# Shaping a nanobody against a DUF493 protein

A leucine ends the target chain, and side chains from all three binding loops (CDRs) of the starting nanobody gather around it. The target is a DUF493 domain-containing protein from a Bdellovibrionales bacterium.

Target sequence: MSEEDSANIERLKALLESNHDFPTKYMFKFIVPQTKEREVKNIFPYENVRMNFSKRGKYISITVELLMESSEAVLEVYKAAQSIEGLIAL

Starting nanobody, 118 residues: QVQLQESGGGLVQPGGSLRLSCAASGSISSLLAIGWYRQVPGKERELVATINRYGITSFADSARGRFTISRGNAKNTVYLQMNNLKPEDTAVYYCWSAKSFDPDDSTWGQGTQVTVSS

Predicted complex (target, then binder):
């Protein structure tokens, strides 16, 4: 499990670096259950986070654009986001 | 339009494994994420696992550590490897995809039954 996760992380780093010249503005897009709004804001406490509720109100789509210094910084955001139950990264 | 077709469901004993496949066709280059939900009769569909266009994965707590999700080399197929299956994993598993940031703008497959029976 953790070795597979480590190999996946290295592959993701390589992908990010092949598609981006860091530092770069990077747009994060997530979908979360509406009950997880606070947890998302805890990841981005000082950022302007755009949130849109689904038609039925069960889910929130989230957009935040950040200047990311490195692929490692991007992965740290995804790691924090992945701790949120029911979160989908887009 | 995107079409999703699941396969790989079946009957398995507790502790066993199954590999689900989801074949995507149509306008697949615009998909933001593909993944799996499951539904037990009488309950809402619940997230199991997703993988986005960058390979970032997400898992429900019930699946974390036991299931893995991956894309095939052709990128048209997404696999859910389910290990150490338990009776509570019994459900209809639906392939799901998102093509926009609107959570209501999703595509679903027809579903494949997974039964874990002691």
């Amino acid at each position: 499990m953790s070795e597979e996760d480590s190999a996946n992380i290295e592959r993701l780093k390589a992908l990010l670096e092949s598609n981006h010249d860091f530092p770069t503005k990077y747009m994060f897009k997530f979908i979360v259950p509406q009950t997880k709004e606070r947890e998302v804001k805890n990841i981005f406490p000082y950022e302007n986070v755009r949130m849109n509720f689904s038609k039925r109100g069960k889910y929130i789509s989230i957009t935040v654009e950040l200047l990311m210094e490195s692929s490692e910084a991007v992965l740290e955001v995804y790691k924090a986001a992945q701790s949120i139950e029911g979160l989908i990264a887009l | 339009q995107v079409q999703l077709q699941e396969s790989g469901g079946g009957l398995v004993q507790p502790g066993g494994s199954l590999r689900l496949s989801c074949a995507a066709s149509g306008s697949i280059s615009s998909l933001l994420a593909i993944g799996w939900y499951r539904q037990v009769p009488g309950k809402e569909r619940e997230l199991v696992a997703t993988i986005n266009r960058y390979g970032i994965t997400s898992f429900a707590d019930s699946a974390r550590g036991r299931f893995t999700i991956s894309r095939g080399n052709a990128k048209n197929t997404v696999y859910l490897q389910m290990n150490n299956l338990k009776p509570e994993d019994t459900a209809v598993y639906y392939c799901w995809s998102a093509k926009s940031f609107d959570p209501d703008d999703s595509t679903w497959g027809q579903g494949t039954q997974v039964t874990v029976s002691s």

Every structure and binding effect described here is computed, not measured. Numbering runs sequentially along each chain and follows no antibody scheme. Substitutions are always in the binder, and each mutant is compared with the parent, the best design so far.

## 1. T50V

Q: Binder T50, in CDR2, rests against target I88. How does T50V alter recognition of the target?

A: Predicted recognition is essentially unchanged, so the parent stays. V50 keeps the I88 contact. Valine resembles threonine in shape, which suggests that the hydroxyl matters little here.

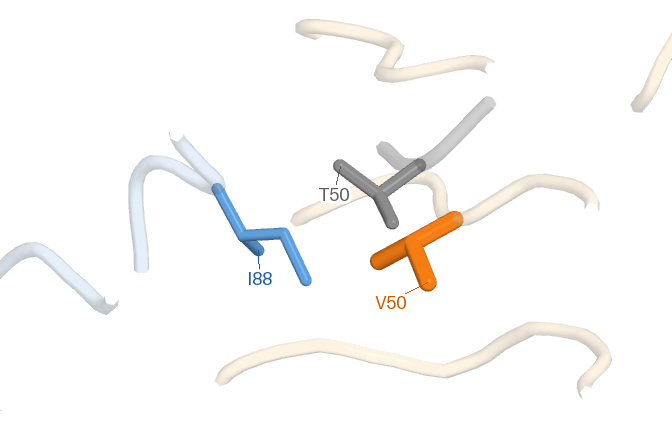
T50V beside target I88, with the old side chain gray, the new one orange and target residues blue. Each close-up shows one of several predicted models, with close polar atoms joined by dashes; only those that persist from model to model count as bonds in the text.

## 2. I56V

Q: Binder I56, in CDR2, lies against target Y78, Q82 and A89. Does I56V bring about stronger binding?

A: No; predicted binding roughly matches the parent's, and I56 stays. V56 reaches the same residues, so a slightly smaller branched hydrophobe apparently suffices.

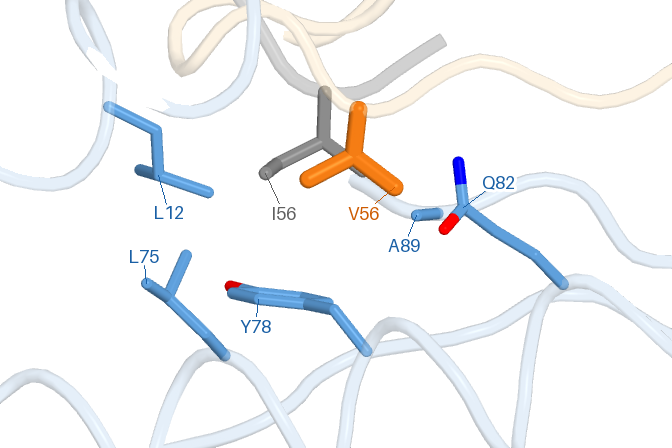
I56V among target L12, L75, Y78, Q82 and A89.

## 3. N52L+D104V

Q: Binder N52, in CDR2, touches target A89 and L90. Binder D104, in CDR3, lies against target K55 and hydrogen-bonds to its backbone. Would N52L+D104V count as affinity-maturing?

A: No, it sharply erodes predicted affinity and is dropped. The mutant cannot be placed reliably on the target. Both positions lose their polar groups, but their effects cannot be separated.

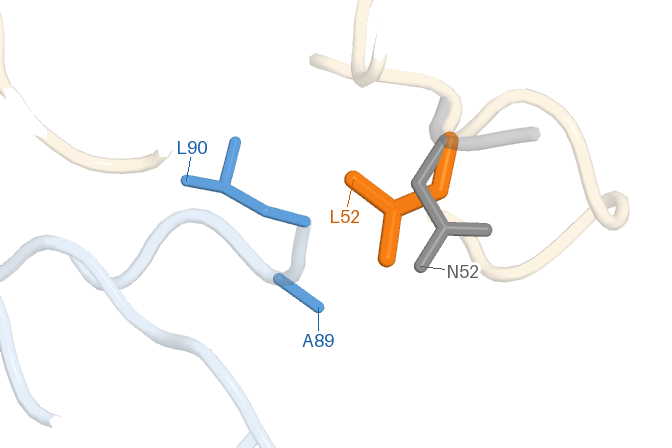
N52L near target A89 and L90, with the mutant laid onto the parent's pose.

## 4. T57D+S58N

Q: In CDR2, binder T57 makes a backbone hydrogen bond with target Q82, and binder S58 bonds to the backbone of target L87. Does T57D+S58N weaken or strengthen the association?

A: It strengthens the predicted association and becomes the parent. D57 keeps the backbone bond and adds a hydrogen bond to Q82. N58 leans on Q82 and bonds to the backbone of target I84 as well as L87, while binder D104 picks up target S54. Asparagine's longer amide plausibly suits this loop's exposed backbone, though the pair shares the credit.

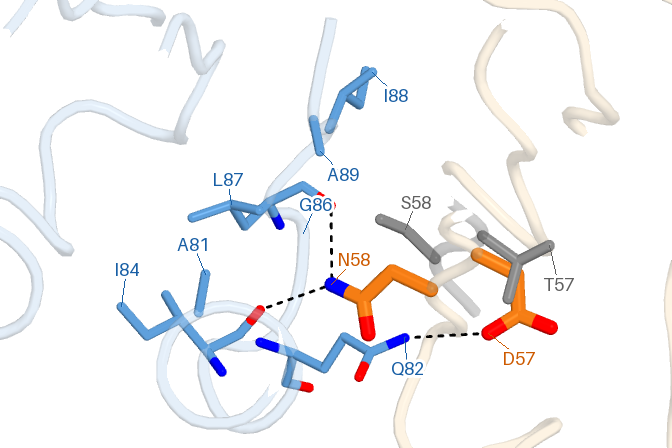
T57D+S58N beside target Q82, I84 and L87.

## 5. N52V+P103E

Q: Binder N52 touches target A89 and L90, here also bonding to the A89 backbone. Binder P103, in CDR3, sits against target S54 and S61. Does N52V+P103E undermine what the parent does well?

A: Yes, predicted binding falls steeply, and the parent is kept. No dependable binding arrangement emerges. Losing either the amide or proline's rigid ring could be responsible.

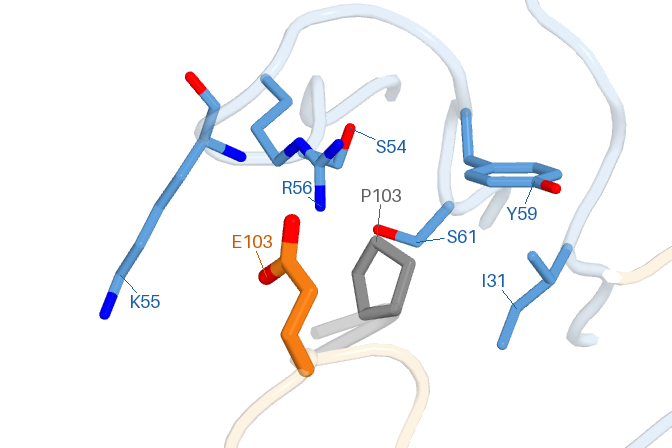
P103E near target I31, S54, Y59 and S61, with the mutant laid onto the parent's pose.

## 6. A33E+N58V

Q: Binder A33, in CDR1, only grazes target I88, A89 and L90. Binder N58 touches target Q82 and bonds to the I84 and L87 backbone. How does A33E+N58V alter recognition?

A: Predicted recognition worsens greatly, and the pair is discarded. The modelled complex is too uncertain to read. Glutamate brings charge toward a hydrophobic stretch, and valine's side chain cannot hydrogen-bond; either could hurt.

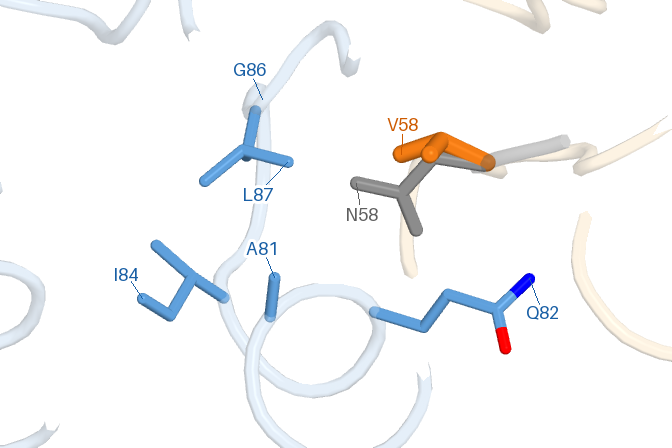
N58V near target Q82, I84 and L87.

## 7. Y54L

Q: Binder Y54, in CDR2, touches L15 on a target helix. Does Y54L bring about stronger binding?

A: Yes, stronger binding is predicted, and this mutant becomes the parent. L54 settles against target Y78 instead. An aliphatic side chain may fit between these helices more comfortably than a flat ring.

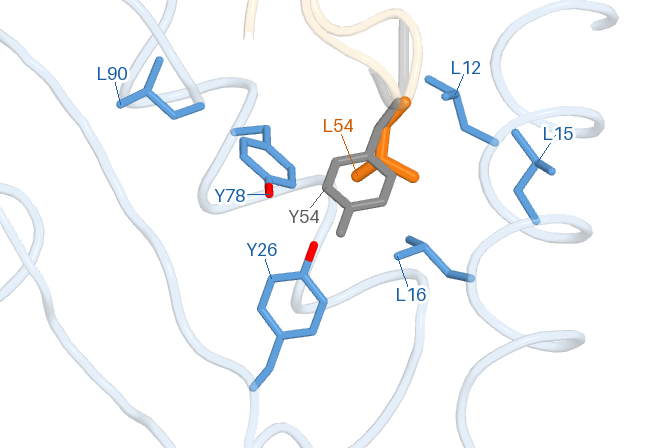
Y54L among target L12, L15, L16 and Y78.

## 8. L32E

Q: Binder L32, in CDR1, leans on target L90. Would L32E count as affinity-maturing?

A: No, predicted affinity stays flat, and L32 remains. E32 still touches L90, perhaps through its carbon stem, with the charge left in solvent.

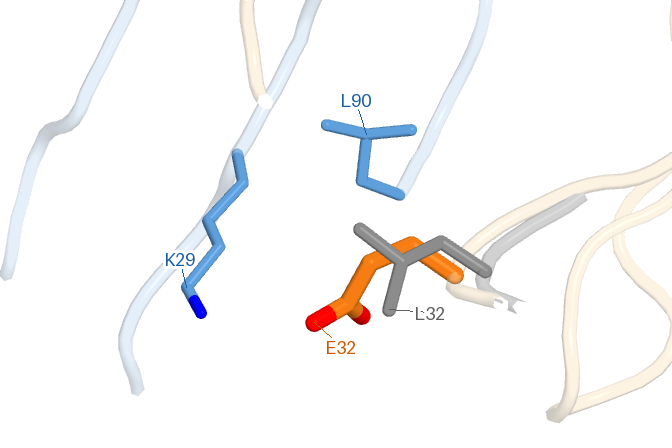
L32E near target K29 and L90.

## 9. L54F+P103A

Q: Binder L54 meets target Y78, while binder P103 meets target I31, S54 and Y59. Does L54F+P103A weaken or strengthen the association?

A: It weakens the predicted association and is not kept. F54 trades Y78 for L15, the residue tyrosine touched. A103 retains I31 and Y59 but loses target S54, and binder D104 gains a bond to the target R56 backbone. The result fits a poor match for rings at binder position 54, but P103A may contribute.

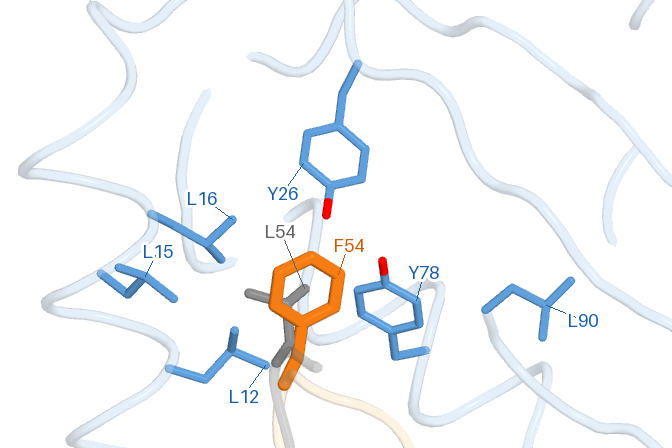
L54F among target L12, L15, L16 and Y78.

## 10. L54M+F101A

Q: Binder L54 rests on target Y78, and binder F101, in CDR3, covers target K29, S61 and L90. Does L54M+F101A undermine what the parent does well?

A: No, it builds on the parent's predicted binding and replaces it. M54 reaches target L15, L16 and Y78 and makes a backbone hydrogen bond with target R11. A101 gives up the ring's contacts but forms a backbone bond with S61. Flexible methionine plausibly fills the space between the helices better, although neither substitution is tested alone.

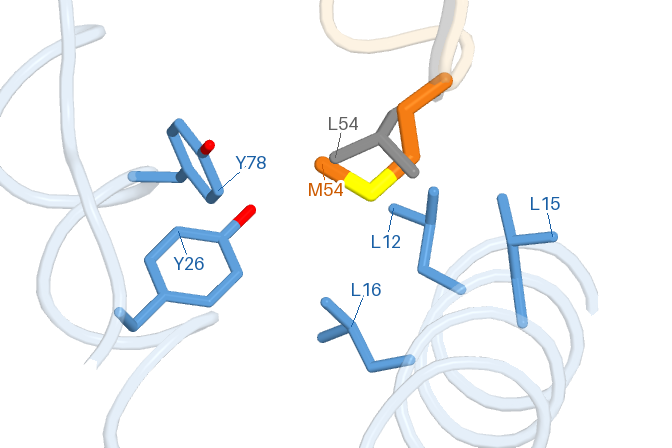
L54M among target L12, L15, L16 and Y78.

## 11. S106E

Q: Binder S106, in CDR3, has no lasting contact with the target. How does S106E alter recognition?

A: Predicted recognition is about the same, so the parent stands. E106 also stays clear of the target. Contacts between binder L47 and target I88, and between binder P103 and target Y59, lapse without evident cost.

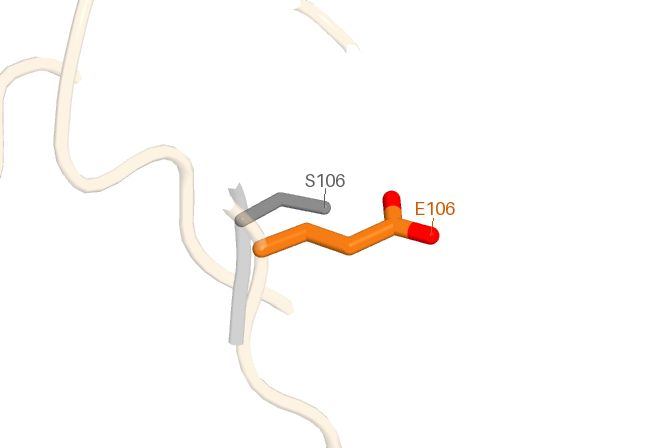
S106E, with no target residue close enough to draw.

## 12. A101L

Q: Binder A101 makes a backbone hydrogen bond with target S61. Does A101L bring about stronger binding?

A: No; predicted binding is level with the parent's, and alanine stays. L101 keeps the bond and adds packing against target K29, S61 and L90. Bulk here seems dispensable: more contact need not bring a gain.

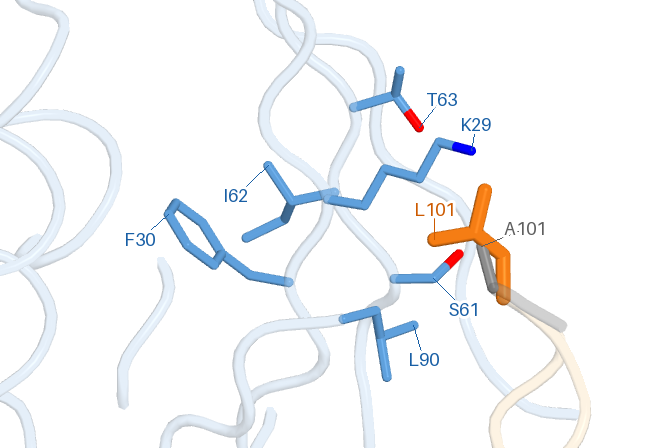
A101L near target K29, S61 and L90.

## 13. G55R

Q: Binder G55, in CDR2, just brushes target R11. Would G55R count as affinity-maturing?

A: No, it erodes predicted affinity and is set aside. R55 lies against R11, bringing like charges together. That repulsion, or the loss of glycine's backbone freedom, may explain the decline.

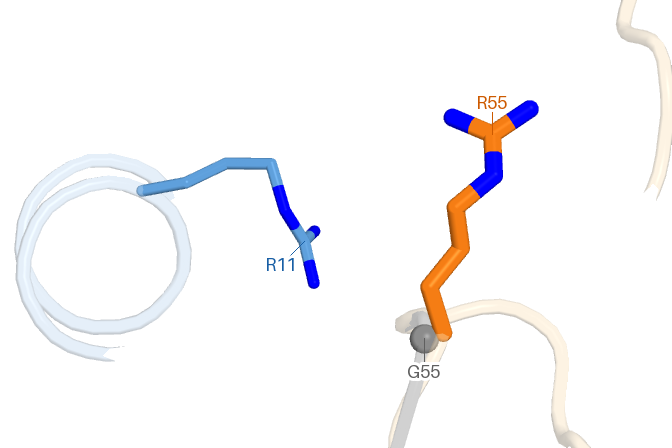
G55R beside target R11.

## 14. I56M+S100N

Q: Binder I56 now contacts target L12, Y78 and A89. Binder S100, in CDR3, skims target I31 and L90. Does I56M+S100N weaken or strengthen the association?

A: It greatly weakens the predicted association, so the parent stays. M56 holds L12 and Y78 but loses A89, and N100 only skims L90. Binder N52 also loses A89, and binder N58 loses its bond to target I84. An unbranched chain at 56 may unsettle CDR2, though S100N cannot be excluded.

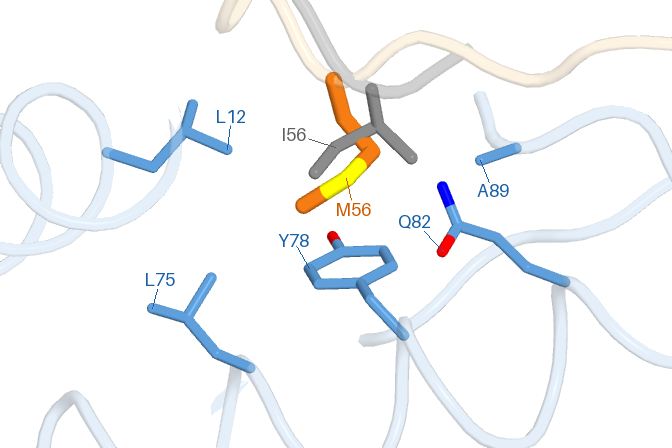
I56M among target L12, Y78, Q82 and A89.

## 15. N52V+P103H

Q: Binder N52 touches target A89 and L90, and binder P103 touches target S54, Y59 and S61. Does N52V+P103H undermine what the parent does well?

A: Yes, predicted binding drops heavily, and the pair is rejected. V52 keeps its neighbours, while H103 meets target I31 and Y59. Binder M54 loses target R11, L15 and L16, despite new contacts from binder N58 and D102. The binder seems to shift away from that helix, through either substitution or both.

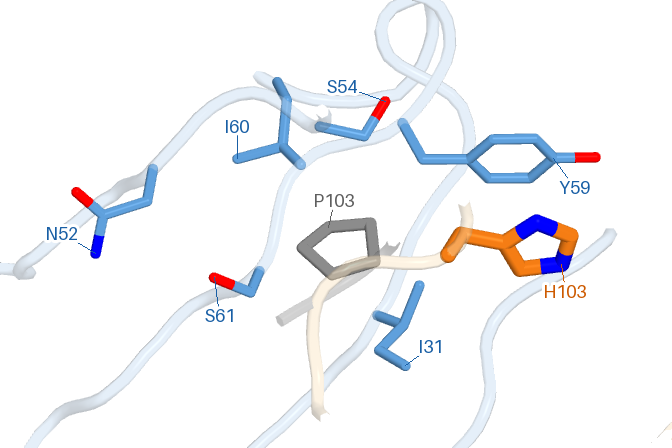
P103H near target I31, S54, Y59 and S61.

## 16. I56R

Q: Binder I56 nestles against target L12, Y78 and A89. How does I56R alter recognition?

A: Predicted recognition worsens severely, and isoleucine is retained. No trustworthy placement is found. A long, charged side chain probably cannot occupy a hydrophobic spot that accepts isoleucine or valine.

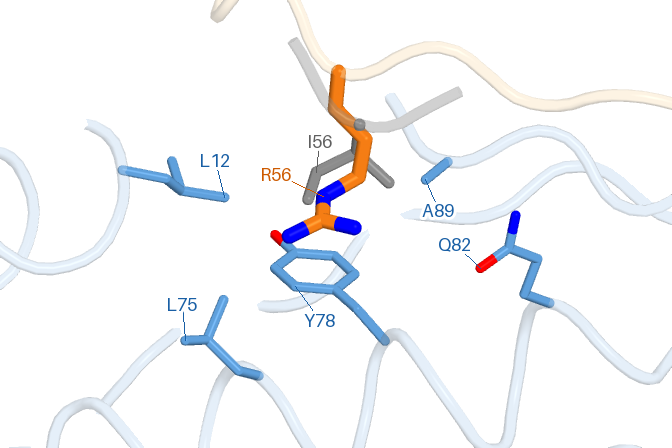
I56R near target L12, Y78, Q82 and A89.

## 17. L32K+D57T

Q: Binder L32 touches target L90, and binder D57 makes a backbone bond with target Q82. Does L32K+D57T bring about stronger binding?

A: No; predicted binding is comparable, and the parent stays. Both contacts persist, and binder N52 gains a bond to the target A89 backbone. Position 32 appears to tolerate either charge.

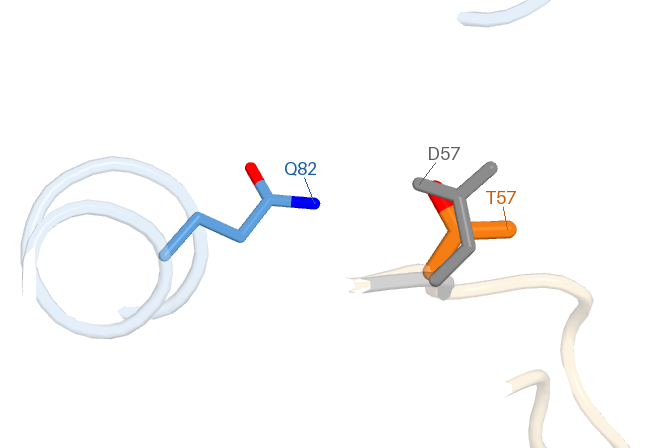
D57T beside target Q82.

## 18. A33I+D57N

Q: Binder A33 lightly touches target I88, A89 and L90, while binder D57 has its backbone bond with target Q82. Would A33I+D57N count as affinity-maturing?

A: No, it erodes predicted affinity badly and is dropped. I33 presses on I88 and L90, and N57 keeps the bond. Binder N52 and I56 lose A89 and binder N58 loses its bond to target I84, while binder D104 gains target R56. Bulk at 33 may wedge CDR2 away, although it is not tested alone.

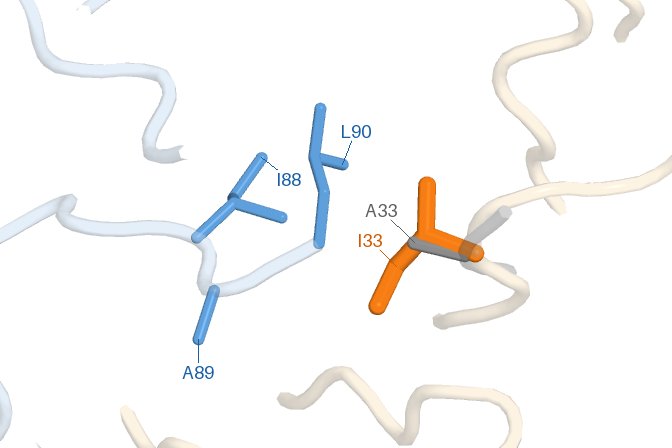
A33I against target I88, A89 and L90.

## 19. D57T

Q: Binder D57 holds target Q82 through a backbone hydrogen bond. Does D57T alone weaken or strengthen the association?

A: It does neither in the prediction, and the parent stays. T57 makes the same bond. Since restoring threonine costs little, S58N probably supplied most of the gain in mutant 4.

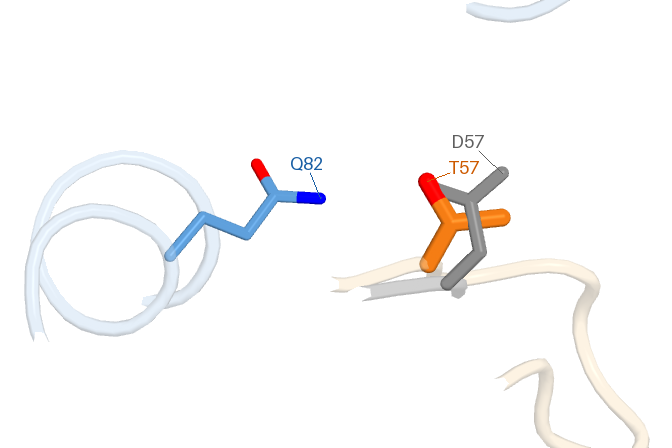
D57T next to target Q82.

## What this target wants from a binder

The best design is mutant 10, which carries Y54M+T57D+S58N+F101A. Its modelled interface is confident, and it is predicted to bind far better than the starting nanobody.

Final sequence: QVQLQESGGGLVQPGGSLRLSCAASGSISSLLAIGWYRQVPGKERELVATINRMGIDNFADSARGRFTISRGNAKNTVYLQMNNLKPEDTAVYYCWSAKSADPDDSTWGQGTQVTVSS

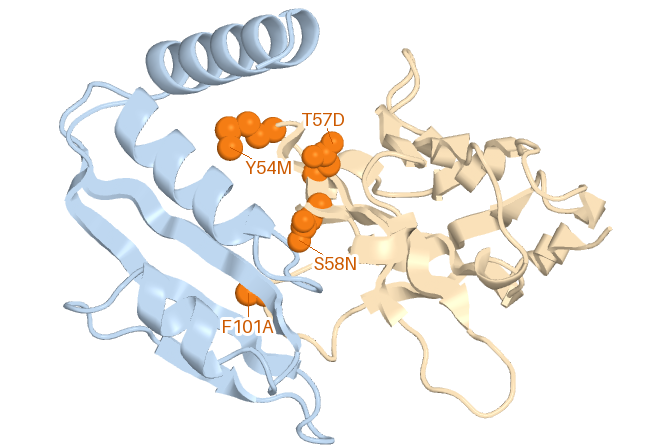
The final complex, with the target pale blue, the binder pale orange and side chains that differ from the start as orange spheres.

The predictions favor an interface led by CDR2. Binder position 54 suits an aliphatic side chain, with methionine reaching target L15, L16 and Y78. Position 56 suits a compact, branched hydrophobe against target L12, Y78 and A89. Position 58 appears to want asparagine for the target I84 and L87 backbone, while 57 accepts aspartate or threonine.

Binder L47, T50 and W96 cover target I88, and binder E44 forms a salt bridge with target K58. Of these, only T50 is varied. Positions 32, 101 and 106 tolerate the alternatives tried on the way, with backbone bonding to target S61 seemingly enough at 101.

The predictions also favor keeping binder A33, N52 and P103: every mutant altering them fares worse, though always with a second substitution present. They argue against arginine at binder 55 or 56, aromatic rings at 54, and added bulk that may displace CDR2 from the target's final residues.